The target is the expansin-like CBD domain of rice Expansin-B9: NYLAVLVKFVADDGDVIQMDLQEAGLPAWRPMKLSWGAIWRMDTATPLKAPFSIRVTTESGKSLIAKDVIPVNWMPDAIYVS

The starting design is a 90-residue minibinder: MSEEELLRRLEEAFDRFVEVAREYLRRHPLKGNEKNLPIIMIMDGEDPDNYIIAVFDEENDKSASMLVSEERLREDPEEIFRRLVEALEQ

The site is mostly strand. Binder strand 1 and its flanking loops pair with the target backbone from Y2 to V10, while strand 3 pairs with target D77, Y80 and S82. Between them, binder side chains meet target V69, I70 and W74, and helix 1 lies across target L6, K8 and W36. All structures and binding effects here are predictions, and none comes from a measurement. Each step is made on the best design so far, the parent sequence.

## Step 1: E3D and M41F

Binder E3, in helix 1, touches target Y2 and forms a salt bridge with R41, while M41 in strand 1 pairs with the backbone of target L6. Once E3D and M41F are introduced, the predicted interaction is essentially unaltered, so neither is kept. D3 loses the salt bridge, which seems dispensable, and F41 retains the pairing, which needs only main-chain atoms.

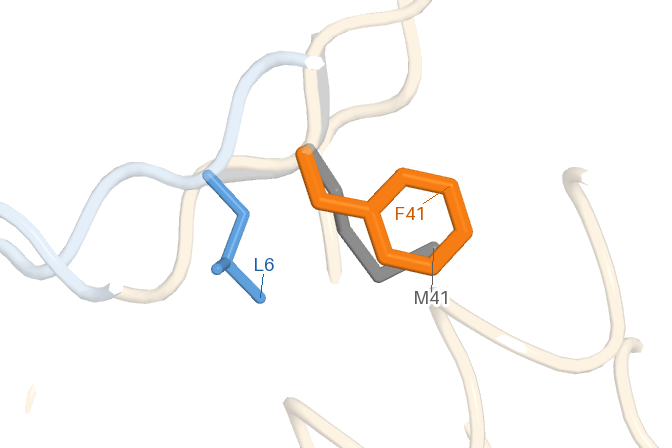
M41F beside target L6, with the old side chain gray, the new one orange and the target blue. These views use one predicted model apiece and draw its polar contacts as dashes; some don't hold up in repeat predictions, and the text doesn't count them.

## Step 2: L6A and E46N

Binder L6, in helix 1, only grazes target Y2, and loop residue E46 contacts target N1. For the L6A/E46N variant, we'd expect binding on par with the parent sequence, which stays. A6 remains peripheral, and N46 hydrogen-bonds to target Y2 instead, apparently an even trade.

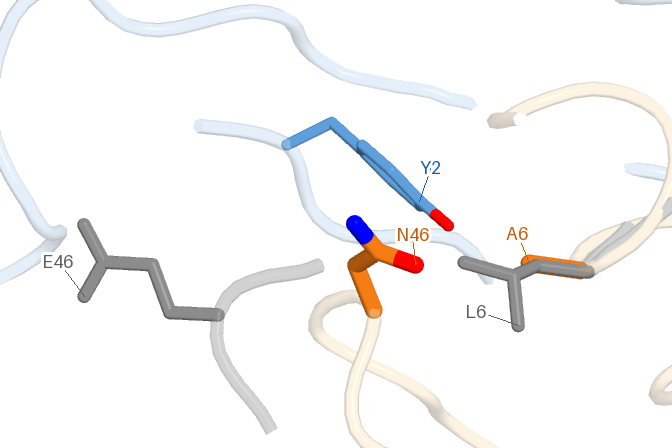
E46N and L6A near target Y2, with the old binder laid onto the new pose.

## Step 3: L37V and L67V

Binder loop residue L37 pairs with and rests against target V10, while L67 in strand 3 lies on target W74. L37V with L67V presumably binds about as well as the parent sequence, and is set aside. V37 largely lets go of V10, but V67 adds target I70, so loss and gain may cancel.

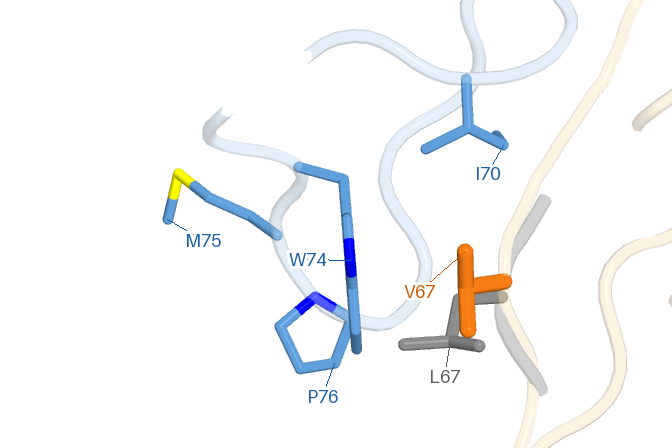
L67V among target I70, W74, M75 and P76.

## Step 4: I52V and R72H

In binder strand 2, I52 touches target I70 and W74, and R72 in helix 2 forms a salt bridge with target D77. Predicted affinity for the I52V/R72H variant stays about the same, and the parent sequence stands. Both shorter side chains scarcely reach the target, suggesting that these contacts contribute little.

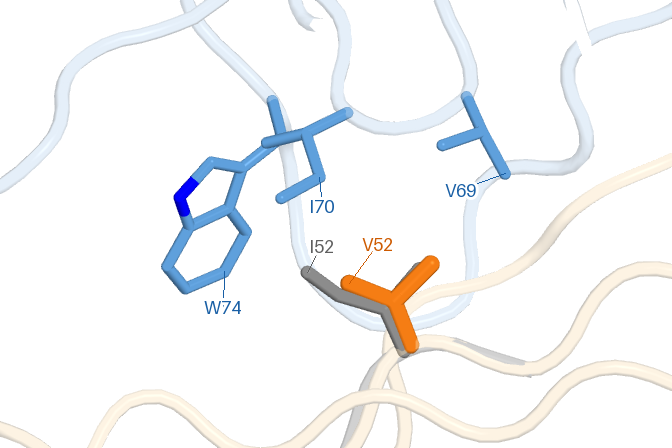
I52V facing target V69, I70 and W74.

## Step 5: M43D and I52L

Binder M43, in strand 1, leans on target Y2 and pairs with A4, while I52 meets target I70 and W74. The M43D/I52L variant is modelled as performing on par with the parent sequence and is not retained. D43 keeps the pairing and hydrogen-bonds to Y2, and L52 still reaches I70. The backbone at position 43 may matter more than a greasy side chain.

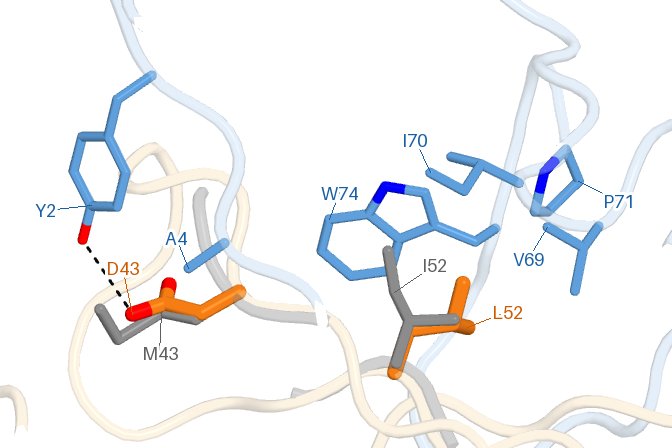
M43D and I52L with target Y2, A4, I70 and W74.

## Step 6: N36Y and M41L

Binder loop residue N36 touches target F9 and hydrogen-bonds to the backbone of A11 and D12, and M41 pairs with target L6. With N36Y and M41L in place, the computed interaction hardly changes, so both are dropped. L41 preserves the pairing. Y36 loses the hydrogen bonds, though a new backbone bond from binder K35 to target A11 may compensate.

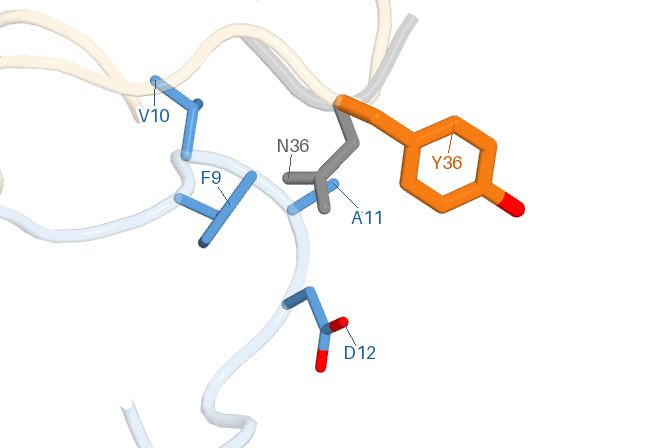
N36Y beside target F9 through D12.

## Step 7: D44P and E58V

Binder D44 ends strand 1 and hydrogen-bonds to target N1, while loop residue E58 forms a salt bridge with target K62. For D44P with E58V, we'd expect weaker binding than the parent sequence gives, and the pair is discarded. P44 loses the N1 bond, and V58 still touches K62 but cannot pair with its charge. Proline may also strain the strand, but I can't separate these effects.

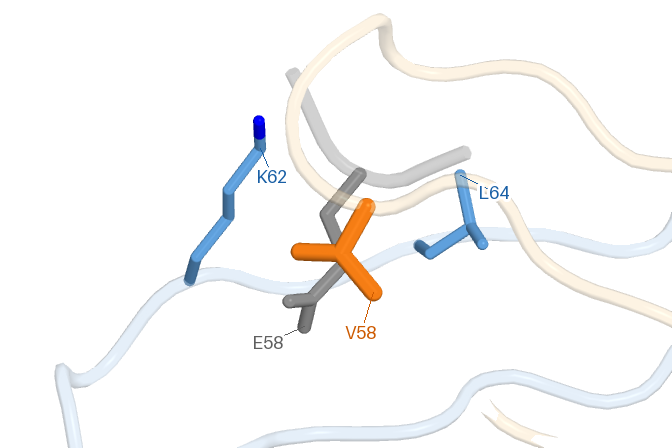
E58V near target K62 and L64, with the old binder laid onto the new pose.

## Step 8: M43P and G45D

Binder M43 and nearby loop residue G45 make backbone hydrogen bonds with target A4 and Y2, respectively. M43P with G45D is predicted to make the binder inferior to the parent sequence, so neither is kept. Both bonds disappear. Proline has no amide hydrogen to donate, and aspartate may fit poorly where glycine sat. Since step 5 tolerates losing the Y2 bond, I suspect the A4 pairing, though neither substitution is tested alone.

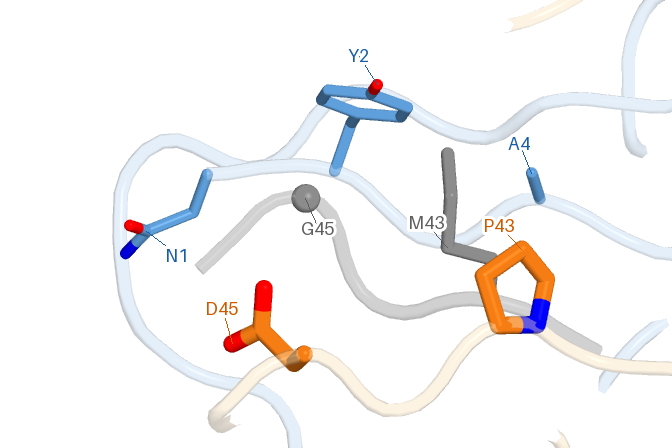
M43P and G45D alongside target N1, Y2 and A4.

## Step 9: N36G and S63A

Binder N36 hydrogen-bonds to the target loop at A11 and D12, and S63 in strand 3 pairs with target S82. Predicted affinity for N36G with S63A is roughly unchanged, and the parent sequence remains. A63 keeps its pairing. Glycine gives up the loop bonds, and binder K35 again bonds to target A11, perhaps filling in.

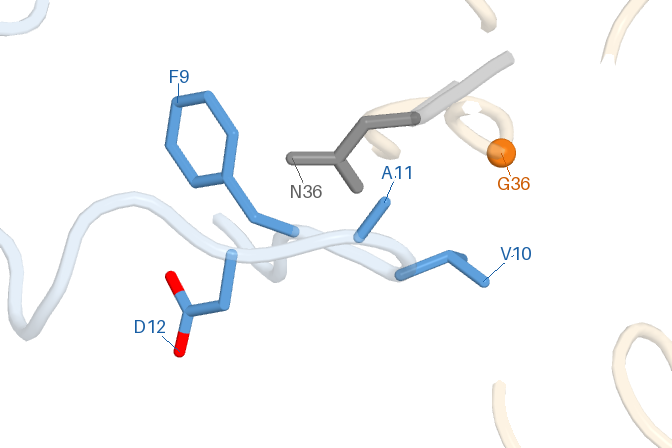
N36G beside target F9 through D12.

## Step 10: P38L and S65T

Binder P38 opens strand 1 against target F9 and L64, while S65 in strand 3 pairs with target Y80. The P38L/S65T variant is modelled as performing better and becomes the parent sequence. L38 lies against target K8 and F9. T65 keeps its pairing, touches target W74 and hydrogen-bonds to the backbone of V69. Both residues suit a strand better than their predecessors and add nonpolar surface, so either could explain the gain.

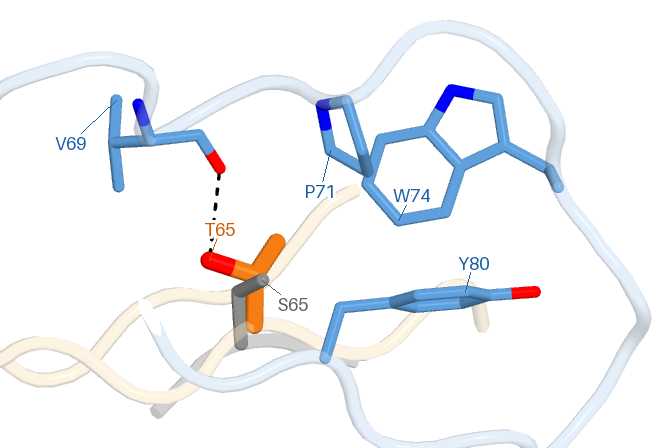
S65T among target V69, P71, W74 and Y80.

## Step 11: I42M and L67F

Binder I42, in strand 1, now contacts target V5 and I70, and L67 rests on target W74. Once I42M and L67F are introduced, the predicted interaction strengthens slightly, and both carry forward. M42 additionally reaches target F52, while F67 keeps leucine's partners. The longer, flexible methionine may fill this hydrophobic space more completely.

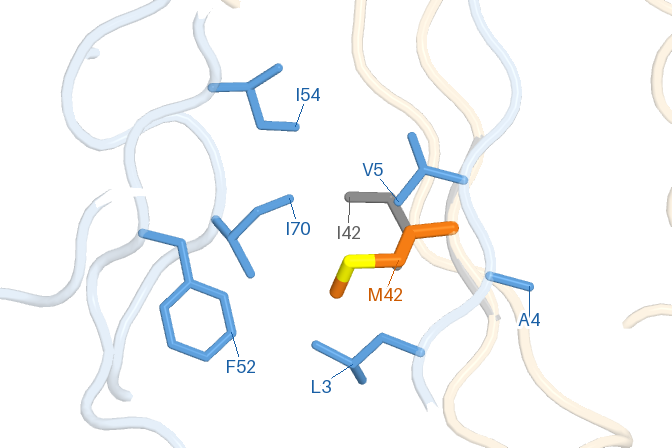
I42M among target L3, V5, F52, I54 and I70.

## Step 12: T65S and F67L

Binder T65 now touches target P71, and F67 sits on target W74. For T65S with F67L, which restores both starting residues, we'd expect binding comparable to the parent sequence, so T65 and F67 stay. S65 keeps the hydrogen bonds to target V69 and Y80, and both restored residues touch W74. This points indirectly to L38 and M42 as the more useful substitutions of their pairs.

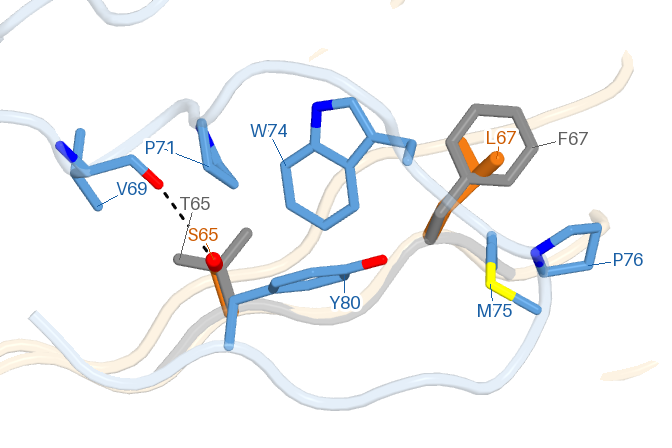
T65S and F67L with target V69, P71, W74 and Y80.

## Step 13: E11R and F56Y

Binder E11, in helix 1, hydrogen-bonds to the backbone of target A38, and F56 in strand 2 covers target L64, I65 and A66. E11R with F56Y is expected to leave binding level with the parent sequence and is not adopted. R11 touches target L6 and bonds to the G37 backbone, while Y56 bonds to the backbone of target I65 but leaves L64. The new hydrogen bonds may merely repay the cost of displacing water.

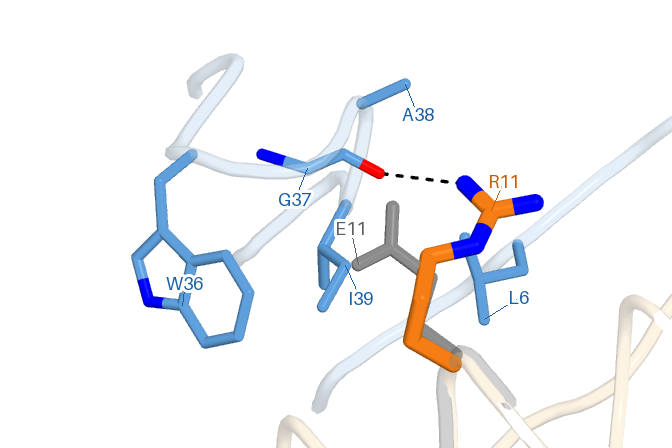
E11R near target L6, W36, G37 and A38.

## Step 14: I39Y and R72F

Binder I39, in strand 1, pairs with target K8 and touches V10, while R72 forms its salt bridge with target D77. Predicted affinity for I39Y with R72F holds about steady, and neither is kept. Y39 preserves both contacts, and F72 simply rests against D77. As in step 4, that salt bridge looks optional.

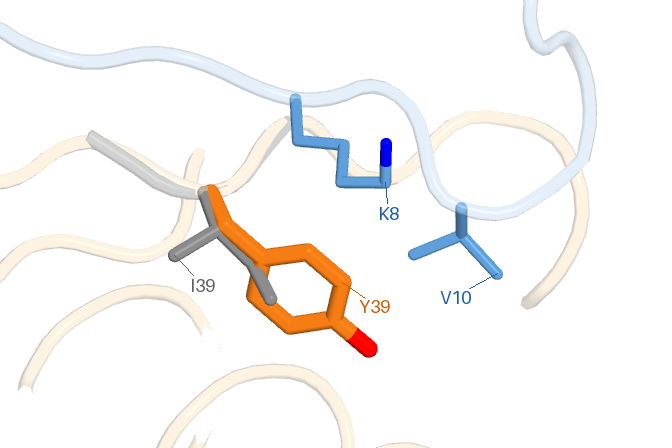
I39Y beside target K8 and V10.

## Step 15: E11K and E46N

Binder E11 bonds to the backbone of target A38, and E46 touches target N1, bonding to it through its own backbone. The E11K/E46N variant is computed to perform better and becomes the parent sequence. K11 lies across target L6, W36 and G37 and bonds to the G37 backbone, while N46 hydrogen-bonds to N1.

Lysine's aliphatic stem suits a tryptophan face, a contact R11 lacks. That may be the difference, since E46N brings no gain in step 2. Those earlier variants carry other changes, however, so the credit belongs to the pair.

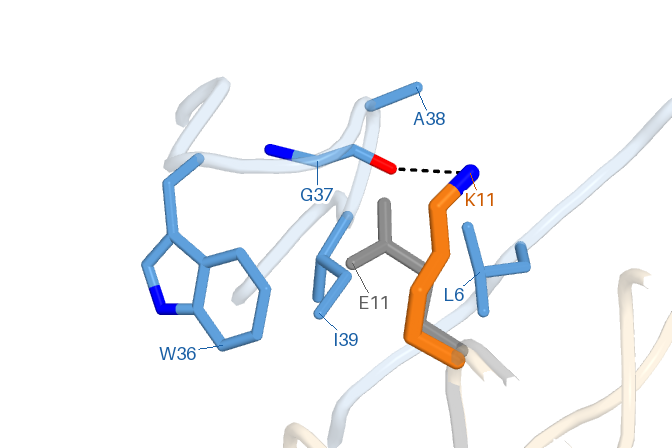
E11K near target L6, W36, G37 and A38.

## Step 16: R22V and N36Q

Binder R22, in helix 1, bonds to the backbone of target F9 and V10 but sits near the like charge of K8. Binder N36 contacts target F9, A11 and D13. With R22V and N36Q introduced, the modelled interaction remains much the same, and the parent sequence is retained. V22 hardly reaches V10, and Q36 finds no stable partner. Relief of charge repulsion may offset the lost hydrogen bonds.

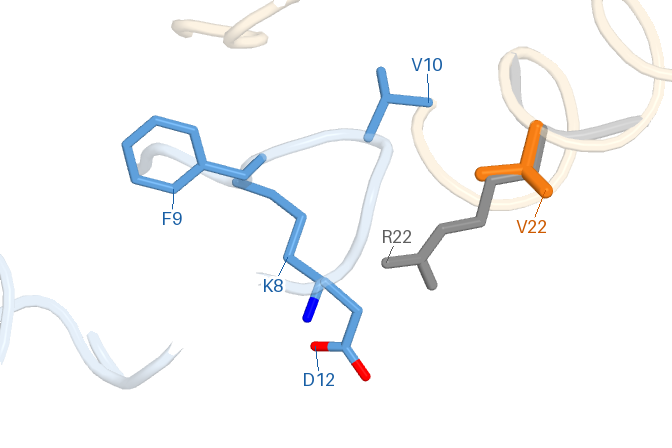
R22V near target K8, F9, V10 and D12.

## What the target wants

The best design carries E11K, P38L, I42M, E46N, S65T and L67F: MSEEELLRRLKEAFDRFVEVAREYLRRHPLKGNEKNLLIIMMMDGNDPDNYIIAVFDEENDKSATMFVSEERLREDPEEIFRRLVEALEQ

It is predicted to bind far better than the starting design, with a confidently modelled interface.

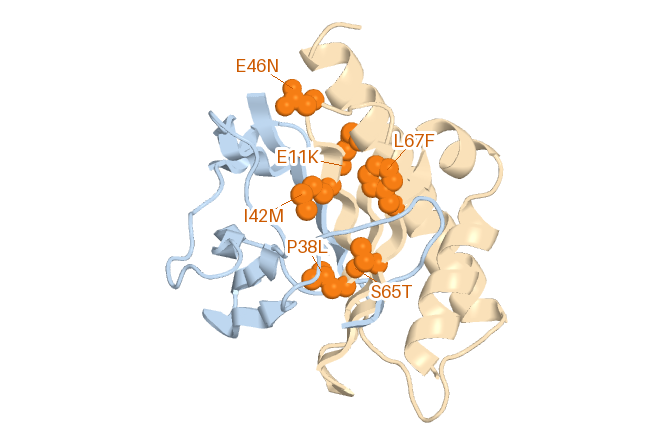
The final complex, with the target pale blue, the binder pale orange and the side chains that differ from the start as orange spheres.

The predictions favor a binder that pairs with two stretches of target backbone: binder positions 39, 41 and 43 with target K8, L6 and A4, and binder 63, 65 and 67 with target S82, Y80 and D77. Each of these positions accepts another side chain when the pairing survives.

On that framework, they favor side chains with nonpolar reach: leucine at 38 against target K8 and F9, methionine at 42 against target V5 and I70, and lysine at 11 across target L6 and W36, accompanied by asparagine at 46 beside target N1. These assignments are inferences, because every gain comes from a pair. Threonine and phenylalanine at binder 65 and 67 do about as well as serine and leucine, while positions 22, 36 and 72 appear permissive.

The predictions disfavor both variants that put proline late in strand 1, at 43 or 44. Those also remove binder G45 or the salt bridge from E58 to target K62, so the cautious course is to keep both features and leave that strand free of proline.